# Reshaping a minibinder against inosine-5-monophosphate dehydrogenase

The starting design is a helical, 80-residue minibinder that lies across a mostly helical face of inosine-5-monophosphate dehydrogenase from Alphaproteobacteria. Every structure here is computed, and every effect on binding is a model's judgment rather than a measurement.

Target sequence: MTVRHILDTKGRDVLTATQTATVHDVARTLAEKKVGALVLLGPDGRLAGIVSERDVVRVIARSGVDSLSQTIDEVMTLKVTTCTQDTTVDEAMELMTNGRFRHLPVIENERVVGVVSIGDVVKQRIETVEREASEMRDYISAG

Starting design: RKMTEKEMMKKAKKKYKKLDDEEKRGLKIIGSYDDKSLSKEERGVLKKLFAMLLIDEDDDDEDVYFFYAENFDDIIRLLQ

In silico complex, binder last:
């Protein structure tokens, strides 16, 4: 079971902004679109980072509300860990847990093709466990 | 079936306790500003963003979102 299955199930829509968008622009987009994370692209259209509502709150905690007028790349280090569609669900979960991030961009051919959240990964793990338990019950009952 | 305001406040309090210290500090800063410190538009955006942080990722209830956004000031006072 891989990230490809998650994207096939949840969809592949990705909201983006440039890495030079202001903190205010990022916050507005997150709130208006009700998305947990926004993918930041560089001038070449390639992944430059990812920012969440938690990141905006943390920027305000560190730098105050004056940061709203600054560009996102001026006020935070844009760190991003990525995966591929062939990354297993268990690998994705381990990456997010060890790195303490909640969103994982999915890269194919140097482009973002989707984003998975920790909630997506947990949901898939639960569905897998439930299916395996149901199959075991059916196997035992057939005996 | 609709969640009551009391139930929504209880969920907000539970979620707030799970936030880390930096997240809590950021929310306190947002909650302490008045119209003189932020534009009305800026404060509106931050209130909506705050509402998203208090909602569980698996609980995509639009009524809960609007309740937290509309009652931001009251919620922040009660959480502190």
């Amino acid at each position: 079971m891989t990230v490809r299955h998650i994207l096939d199930t949840k969809g592949r829509d990705v909201l983006t902004a440039t890495q030079t968008a202001t903190v205010h622009d990022v916050a507005r987009t997150l709130a208006e679109k009700k998305v947990g994370a926004l993918v930041l692209l560089g001038p070449d259209g390639r992944l430059a980072g990812i920012v969440s509502e938690r990141d905006v709150v943390r920027v305000i905690a560190r730098s105050g509300v004056d940061s709203l007028s600054q560009t996102i790349d001026e006020v935070m280090t844009l760190k991003v860990t990525t995966c591929t569609q062939d990354t297993t669900v268990d690998e994705a979960m381990e990456l997010m847990t060890n790195g303490r991030f909640r969103h994982l961009p999915v890269i194919e051919n140097e482009r973002v093709v989707g984003v998975v959240s920790i909630g997506d990964v947990v949901k898939q793990r639960i569905e897998t466990v439930e299916r395996e338990a149901s199959e075991m019950r059916d196997y035992i009952s057939a005996g | 079936r609709k969640m009551t305001e009391k139930e929504m406040m209880k969920k907000a309090k539970k979620k707030y306790k799970k936030l880390d210290d930096e997240e809590k500090r950021g929310l306190k800063i947002i909650g302490s500003y008045d119209d003189k410190s932020l534009s009305k538009e800026e404060r509106g955006v931050l209130k909506k963003l705050f509402a998203m942080l208090l909602i569980d990722e698996d609980d995509d209830d639009e009524d809960v979102y609007f309740f937290y956004a509309e009652n931001f000031d009251d919620i922040i006072r009660l959480l502190q």

The binder's second and third helices cover a nonpolar patch that includes the target's A27, L30, V57, I60 and L68. Around it, acidic binder residues pair with the target's R28, K34, R54, R58, R62 and R102. Each candidate adds swaps to the working design, the best so far, and is compared with it.

## E22D and L38P

What do E22D and L38P do together? The candidate ranks lower and is set aside. In the binder's second helix, the shorter D22 keeps the salt bridge to the target's R62 but stops resting against R58 and R62. Loop residue P38 only grazes the target's V65, which leucine covered. Either loss could matter.

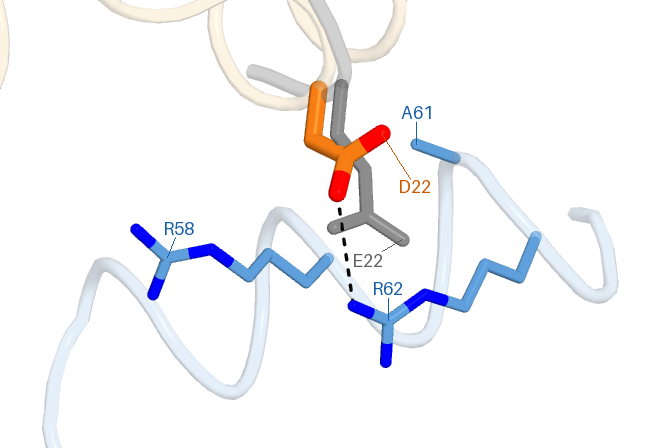
E22D beside the target's R58, A61 and R62, with the old side chain gray, the new one orange and target residues blue. The close-ups each come from a single predicted structure, whose polar contacts are dashed; a bond that most other predictions lack is treated as absent in the text.

## E22R and E41Q

How does the binder fare with E22R and E41Q? It is predicted to bind far more weakly, and the model cannot place it reliably. The two glutamates formed salt bridges with the target's R62 and R28, respectively. Removing both and putting a positive charge beside arginines probably upsets the charge match.

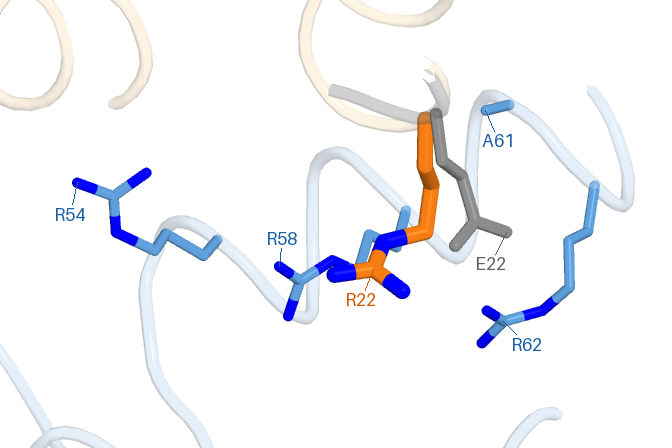
E22R overlaid on the earlier pose, near the target's R54, R58 and R62.

## K48L and Y65F

What comes of pairing K48L with Y65F? The pair underperforms in silico. L48, in the third helix, still touches the target's A31, and F65, in the fourth, still meets its K34. Neighboring contacts shift, with the binder's M52 trading the target's K34 for E53, but no clear cause emerges.

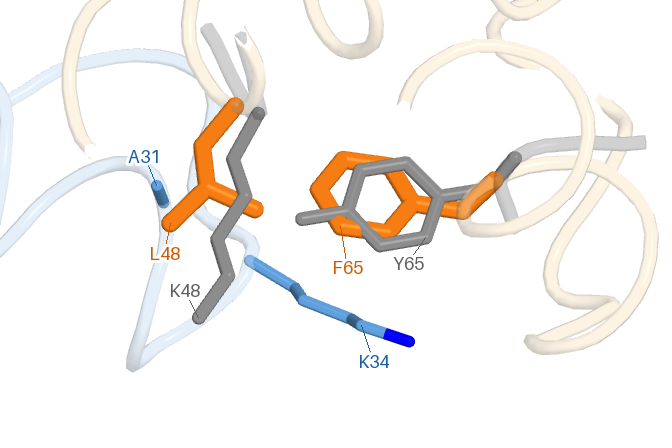
K48L and Y65F with the target's A31 and K34.

## R25K and L53V

Where do R25K and L53V leave the design? It is predicted to bind more tightly, and both swaps enter the working design. In the second helix, R25 only brushed the target's A61, whereas K25 lies against it and hydrogen-bonds to its backbone. The smaller V53, in the third helix, exchanges the target's R54 and V57 for E53, while the binder's L49 gains V57. The new bond or the repacking could be responsible.

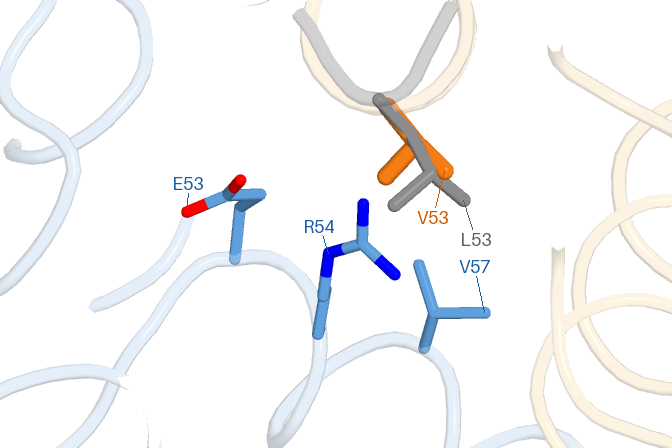
L53V among the target's E53, R54 and V57.

## L46F

What is the effect of L46F in the third helix? The candidate is inferior by the score. The ring keeps leucine's contact with the target's L68 and adds I60, but the binder's L38 loses the target's V65 and its L49 trades V57 for A27. The extra bulk may displace its neighbors.

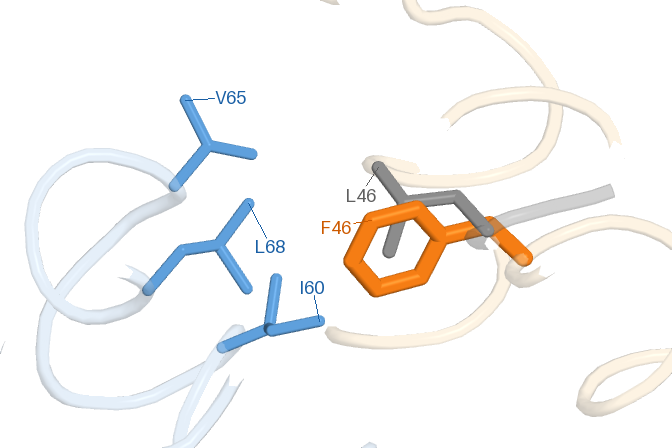
L46F near the target's I60, V65 and L68.

## L49F and E57G

How do L49F and E57G turn out? By the model, this candidate is much less likely to bind, and its placement is uncertain. The binder's L49 sat against the target's E53, V56 and V57, and loop residue E57 formed a salt bridge with R102. Phenylalanine adds bulk centrally, while glycine removes that bridge and may loosen the loop.

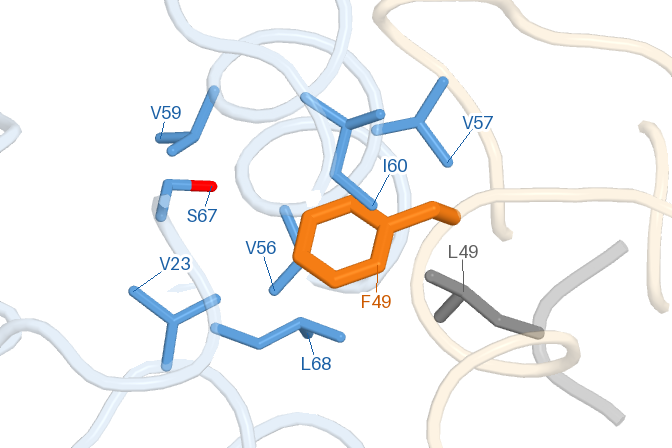
L49F overlaid on the earlier pose, near the target's V56, V57 and I60.

## L49F

And L49F alone? It ranks lower, though less severely, suggesting that E57G contributed to the previous drop. F49 keeps leucine's partners and adds the target's A27 and L30, yet the binder's E22 stops leaning on the target's R62 and its K48 leaves A31. The ring may cover more surface at the expense of the surrounding fit.

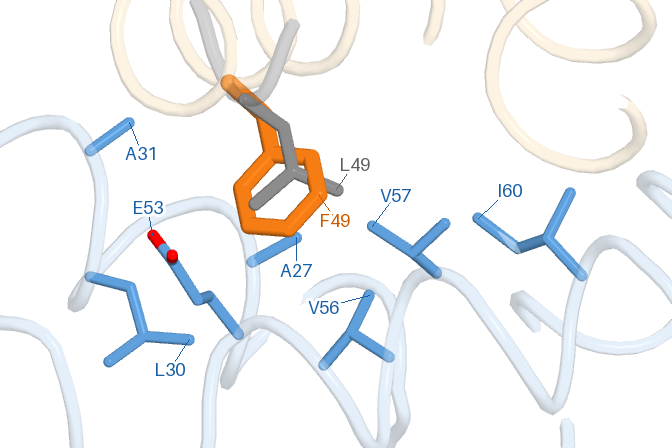
L49F amid the target's A27, L30, E53, V56 and V57.

## E62Q

What happens with E62Q in the fourth helix? The ranking is about level, so the working design stays. A salt bridge with the target's K34 becomes a hydrogen bond, which suggests that a neutral polar partner suffices here.

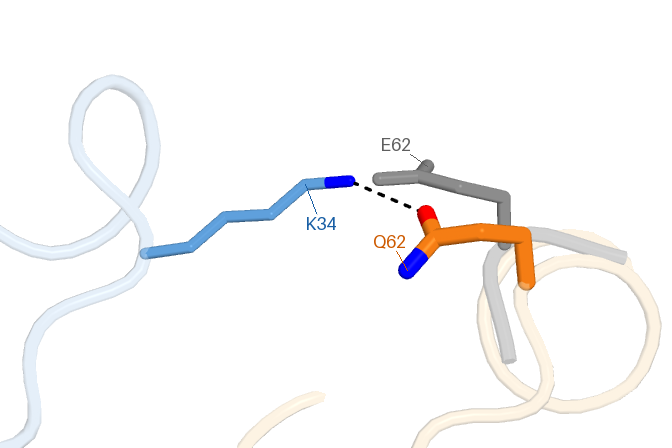
E62Q facing the target's K34.

## V45T

How does V45T change the prediction? It outperforms the working design in silico and is carried forward. Threonine has nearly valine's shape, so this third-helix residue stays nestled against the target's H24, A27 and R28. Its hydroxyl adds a hydrogen bond to H24, the likely source of the gain.

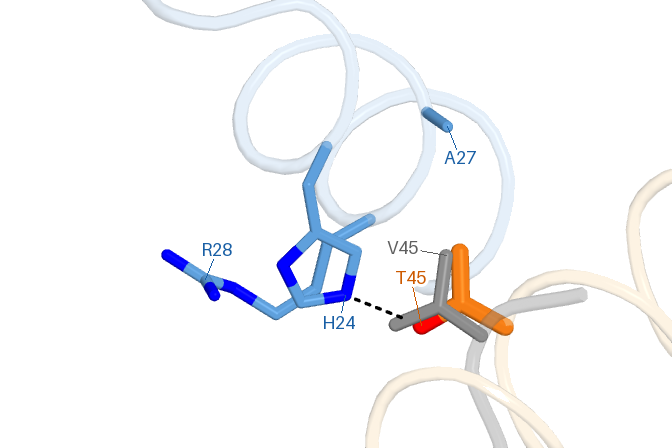
V45T against the target's H24, A27 and R28.

## M52L

What does M52L do in the third helix? Predicted binding is essentially unchanged, and methionine stays. Leucine keeps the target's L30 and E53 and exchanges A31 for K34, apparently an even trade.

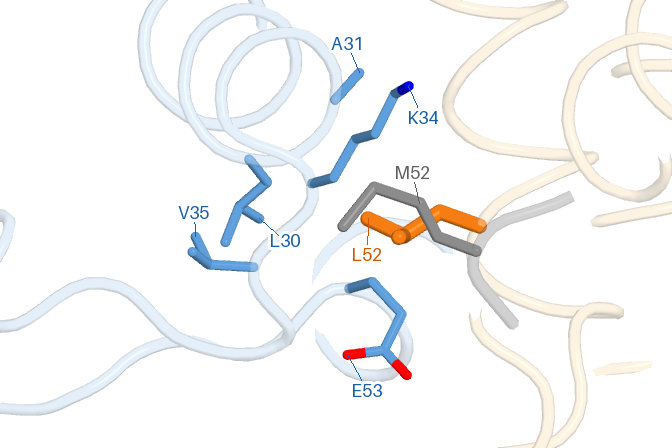
M52L near the target's L30, A31, K34 and E53.

## E42Q

Where does E42Q rank? It comes out about the same and is not adopted. Both side chains lie against the target's H24 and L68, so shape seems to matter more than charge at this third-helix position.

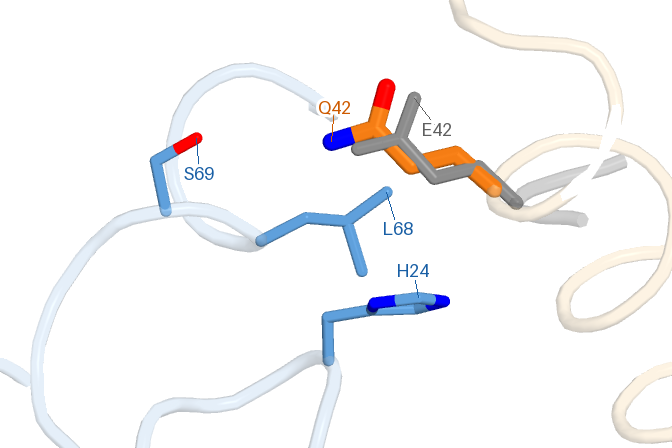
E42Q beside the target's H24 and L68.

## L38Q and E41K

What follows from L38Q with E41K? The candidate is far inferior by the score, with no dependable binding arrangement. Glutamine puts a polar group where leucine covered the target's V65, and lysine replaces the salt-bridge partner of the target's R28 with a like charge. Both are plausible causes.

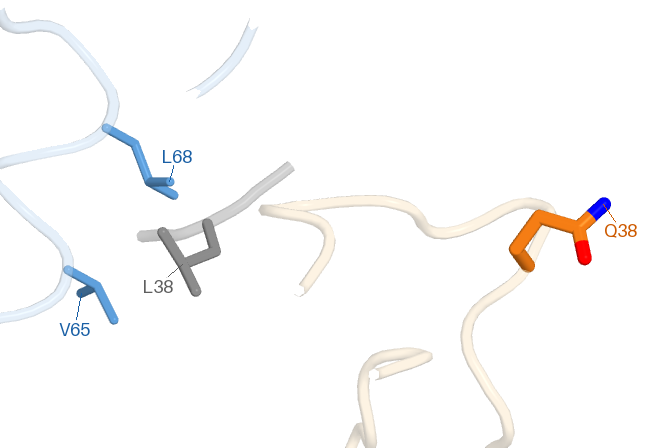
L38Q overlaid on the earlier pose, near the target's V65 and L68.

## L49I and Y65F

How do L49I and Y65F perform together? The candidate is more likely to bind, by the model, and becomes the working design. I49 keeps the target's E53 and gives up V56 and V57 for A27, while F65 meets the target's K34 as tyrosine did. Isoleucine's branched shape may fit better, but neither swap is tried alone. Y65F also appeared in a lower-ranking pair, so its own effect is unknown.

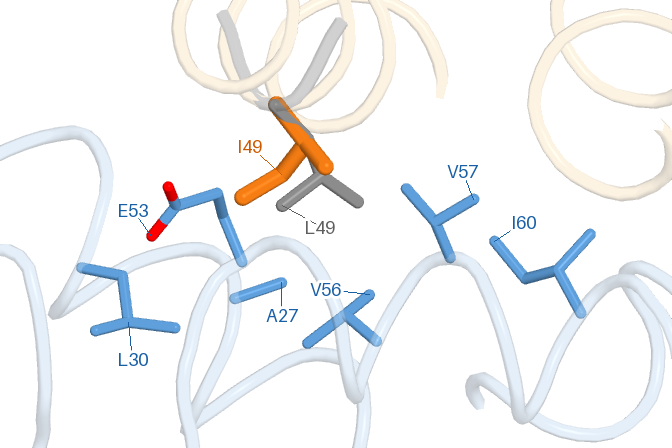
L49I among the target's A27, E53, V56 and V57.

## L38I and D60P

What about the loop swaps L38I and D60P? The design ranks far lower, and the model settles on no trustworthy complex. The binder's L38 covered the target's V65, whereas its D60 had no consistent partner. Isoleucine is a conservative replacement, so proline may be distorting the backbone, but the contacts cannot separate the two.

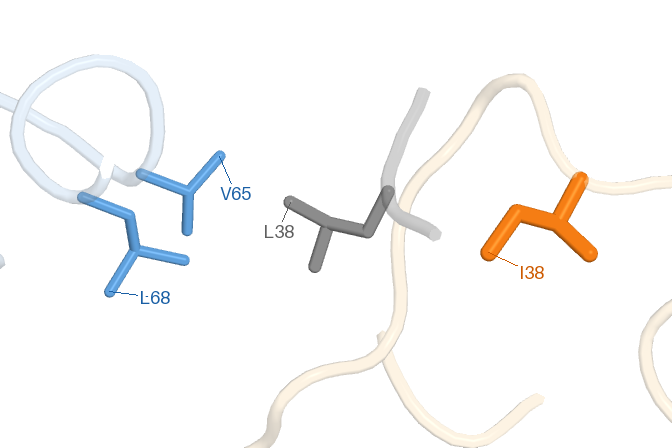
L38I overlaid on the earlier pose, near the target's V65 and L68.

## M52L with I49 and F65 present

How does M52L fare in the current working design? It is predicted to bind much more weakly and cannot be positioned with confidence. Methionine touched the target's L30, A31 and E53, just as it did when this swap was neutral. Its flexibility may matter more with the binder's branched I49 one turn away, though the contacts do not show this.

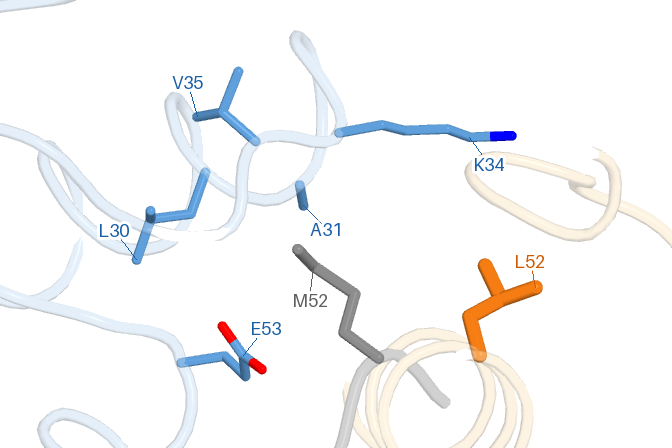
M52L overlaid on the earlier pose, near the target's L30, A31 and E53.

## L19E and Y33V

What results from L19E and Y33V, both in loops? The pair underperforms badly in silico, leaving the binder's position unresolved. L19 only skimmed the target's R54, while Y33 rested on its V65. Valine may be too short to replace that ring, or a charge at binder position 19 may disturb the fold.

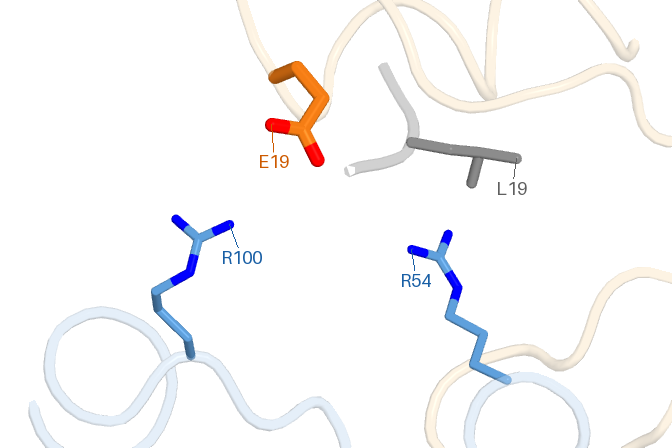
L19E overlaid on the earlier pose, near the target's R54 and R100.

## E42Q with I49 and F65 present

What does E42Q do in this setting? The ranking again hardly moves, and glutamate stays. Glutamine preserves the contacts with the target's H24 and L68, further evidence that this charge is dispensable.

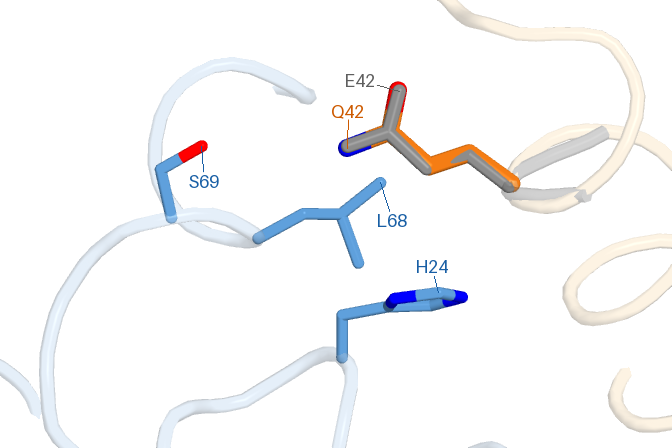
E42Q alongside the target's H24 and L68.

## I29L

How does I29L in the second helix compare? It scores about evenly and is not kept. Leucine retains the target's I60 and adds A61, and the binder's L46 also reaches I60, but the extra contact brings no clear predicted benefit.

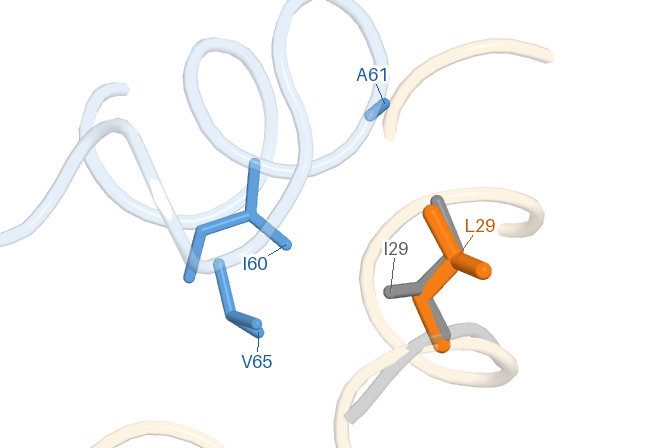
I29L near the target's I60, A61 and V65.

## The final design

The best design carries R25K, V45T, L49I, L53V and Y65F. It ranks far higher than the start, and its predicted interface is confident.

Final sequence: RKMTEKEMMKKAKKKYKKLDDEEKKGLKIIGSYDDKSLSKEERGTLKKIFAMVLIDEDDDDEDVFFFYAENFDDIIRLLQ

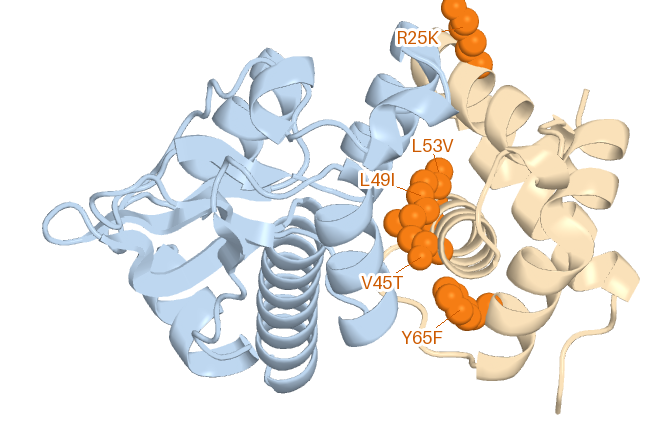
The final complex, with the target pale blue, the binder pale orange and the changed side chains as orange spheres.

## What this target wants from a binder

The predictions favor a center of moderately sized aliphatic side chains. Binder L27, I29, I30 and L46 cover the target's V57, I60 and L68, while I49, M52 and V53 meet the surface formed by its A27, L30, A31 and E53. Phenylalanine is disfavored at binder positions 46 and 49, and methionine is safer than leucine at 52.

At the edges, the model favors threonine at binder position 45, bonded to the target's H24. The best design also has K25 bonded to the backbone of the target's A61, and Y33 and L38 over its V65, although none of these is tested singly.

The target's basic rim is matched by acids at binder positions 20, 22, 23, 41 and 57. Candidates that remove the charge at 22, 41 or 57 rank far lower, always with another swap present, so keeping those acids and avoiding positive charges there is the cautious reading. Binder positions 42 and 62 tolerate glutamine in the predictions.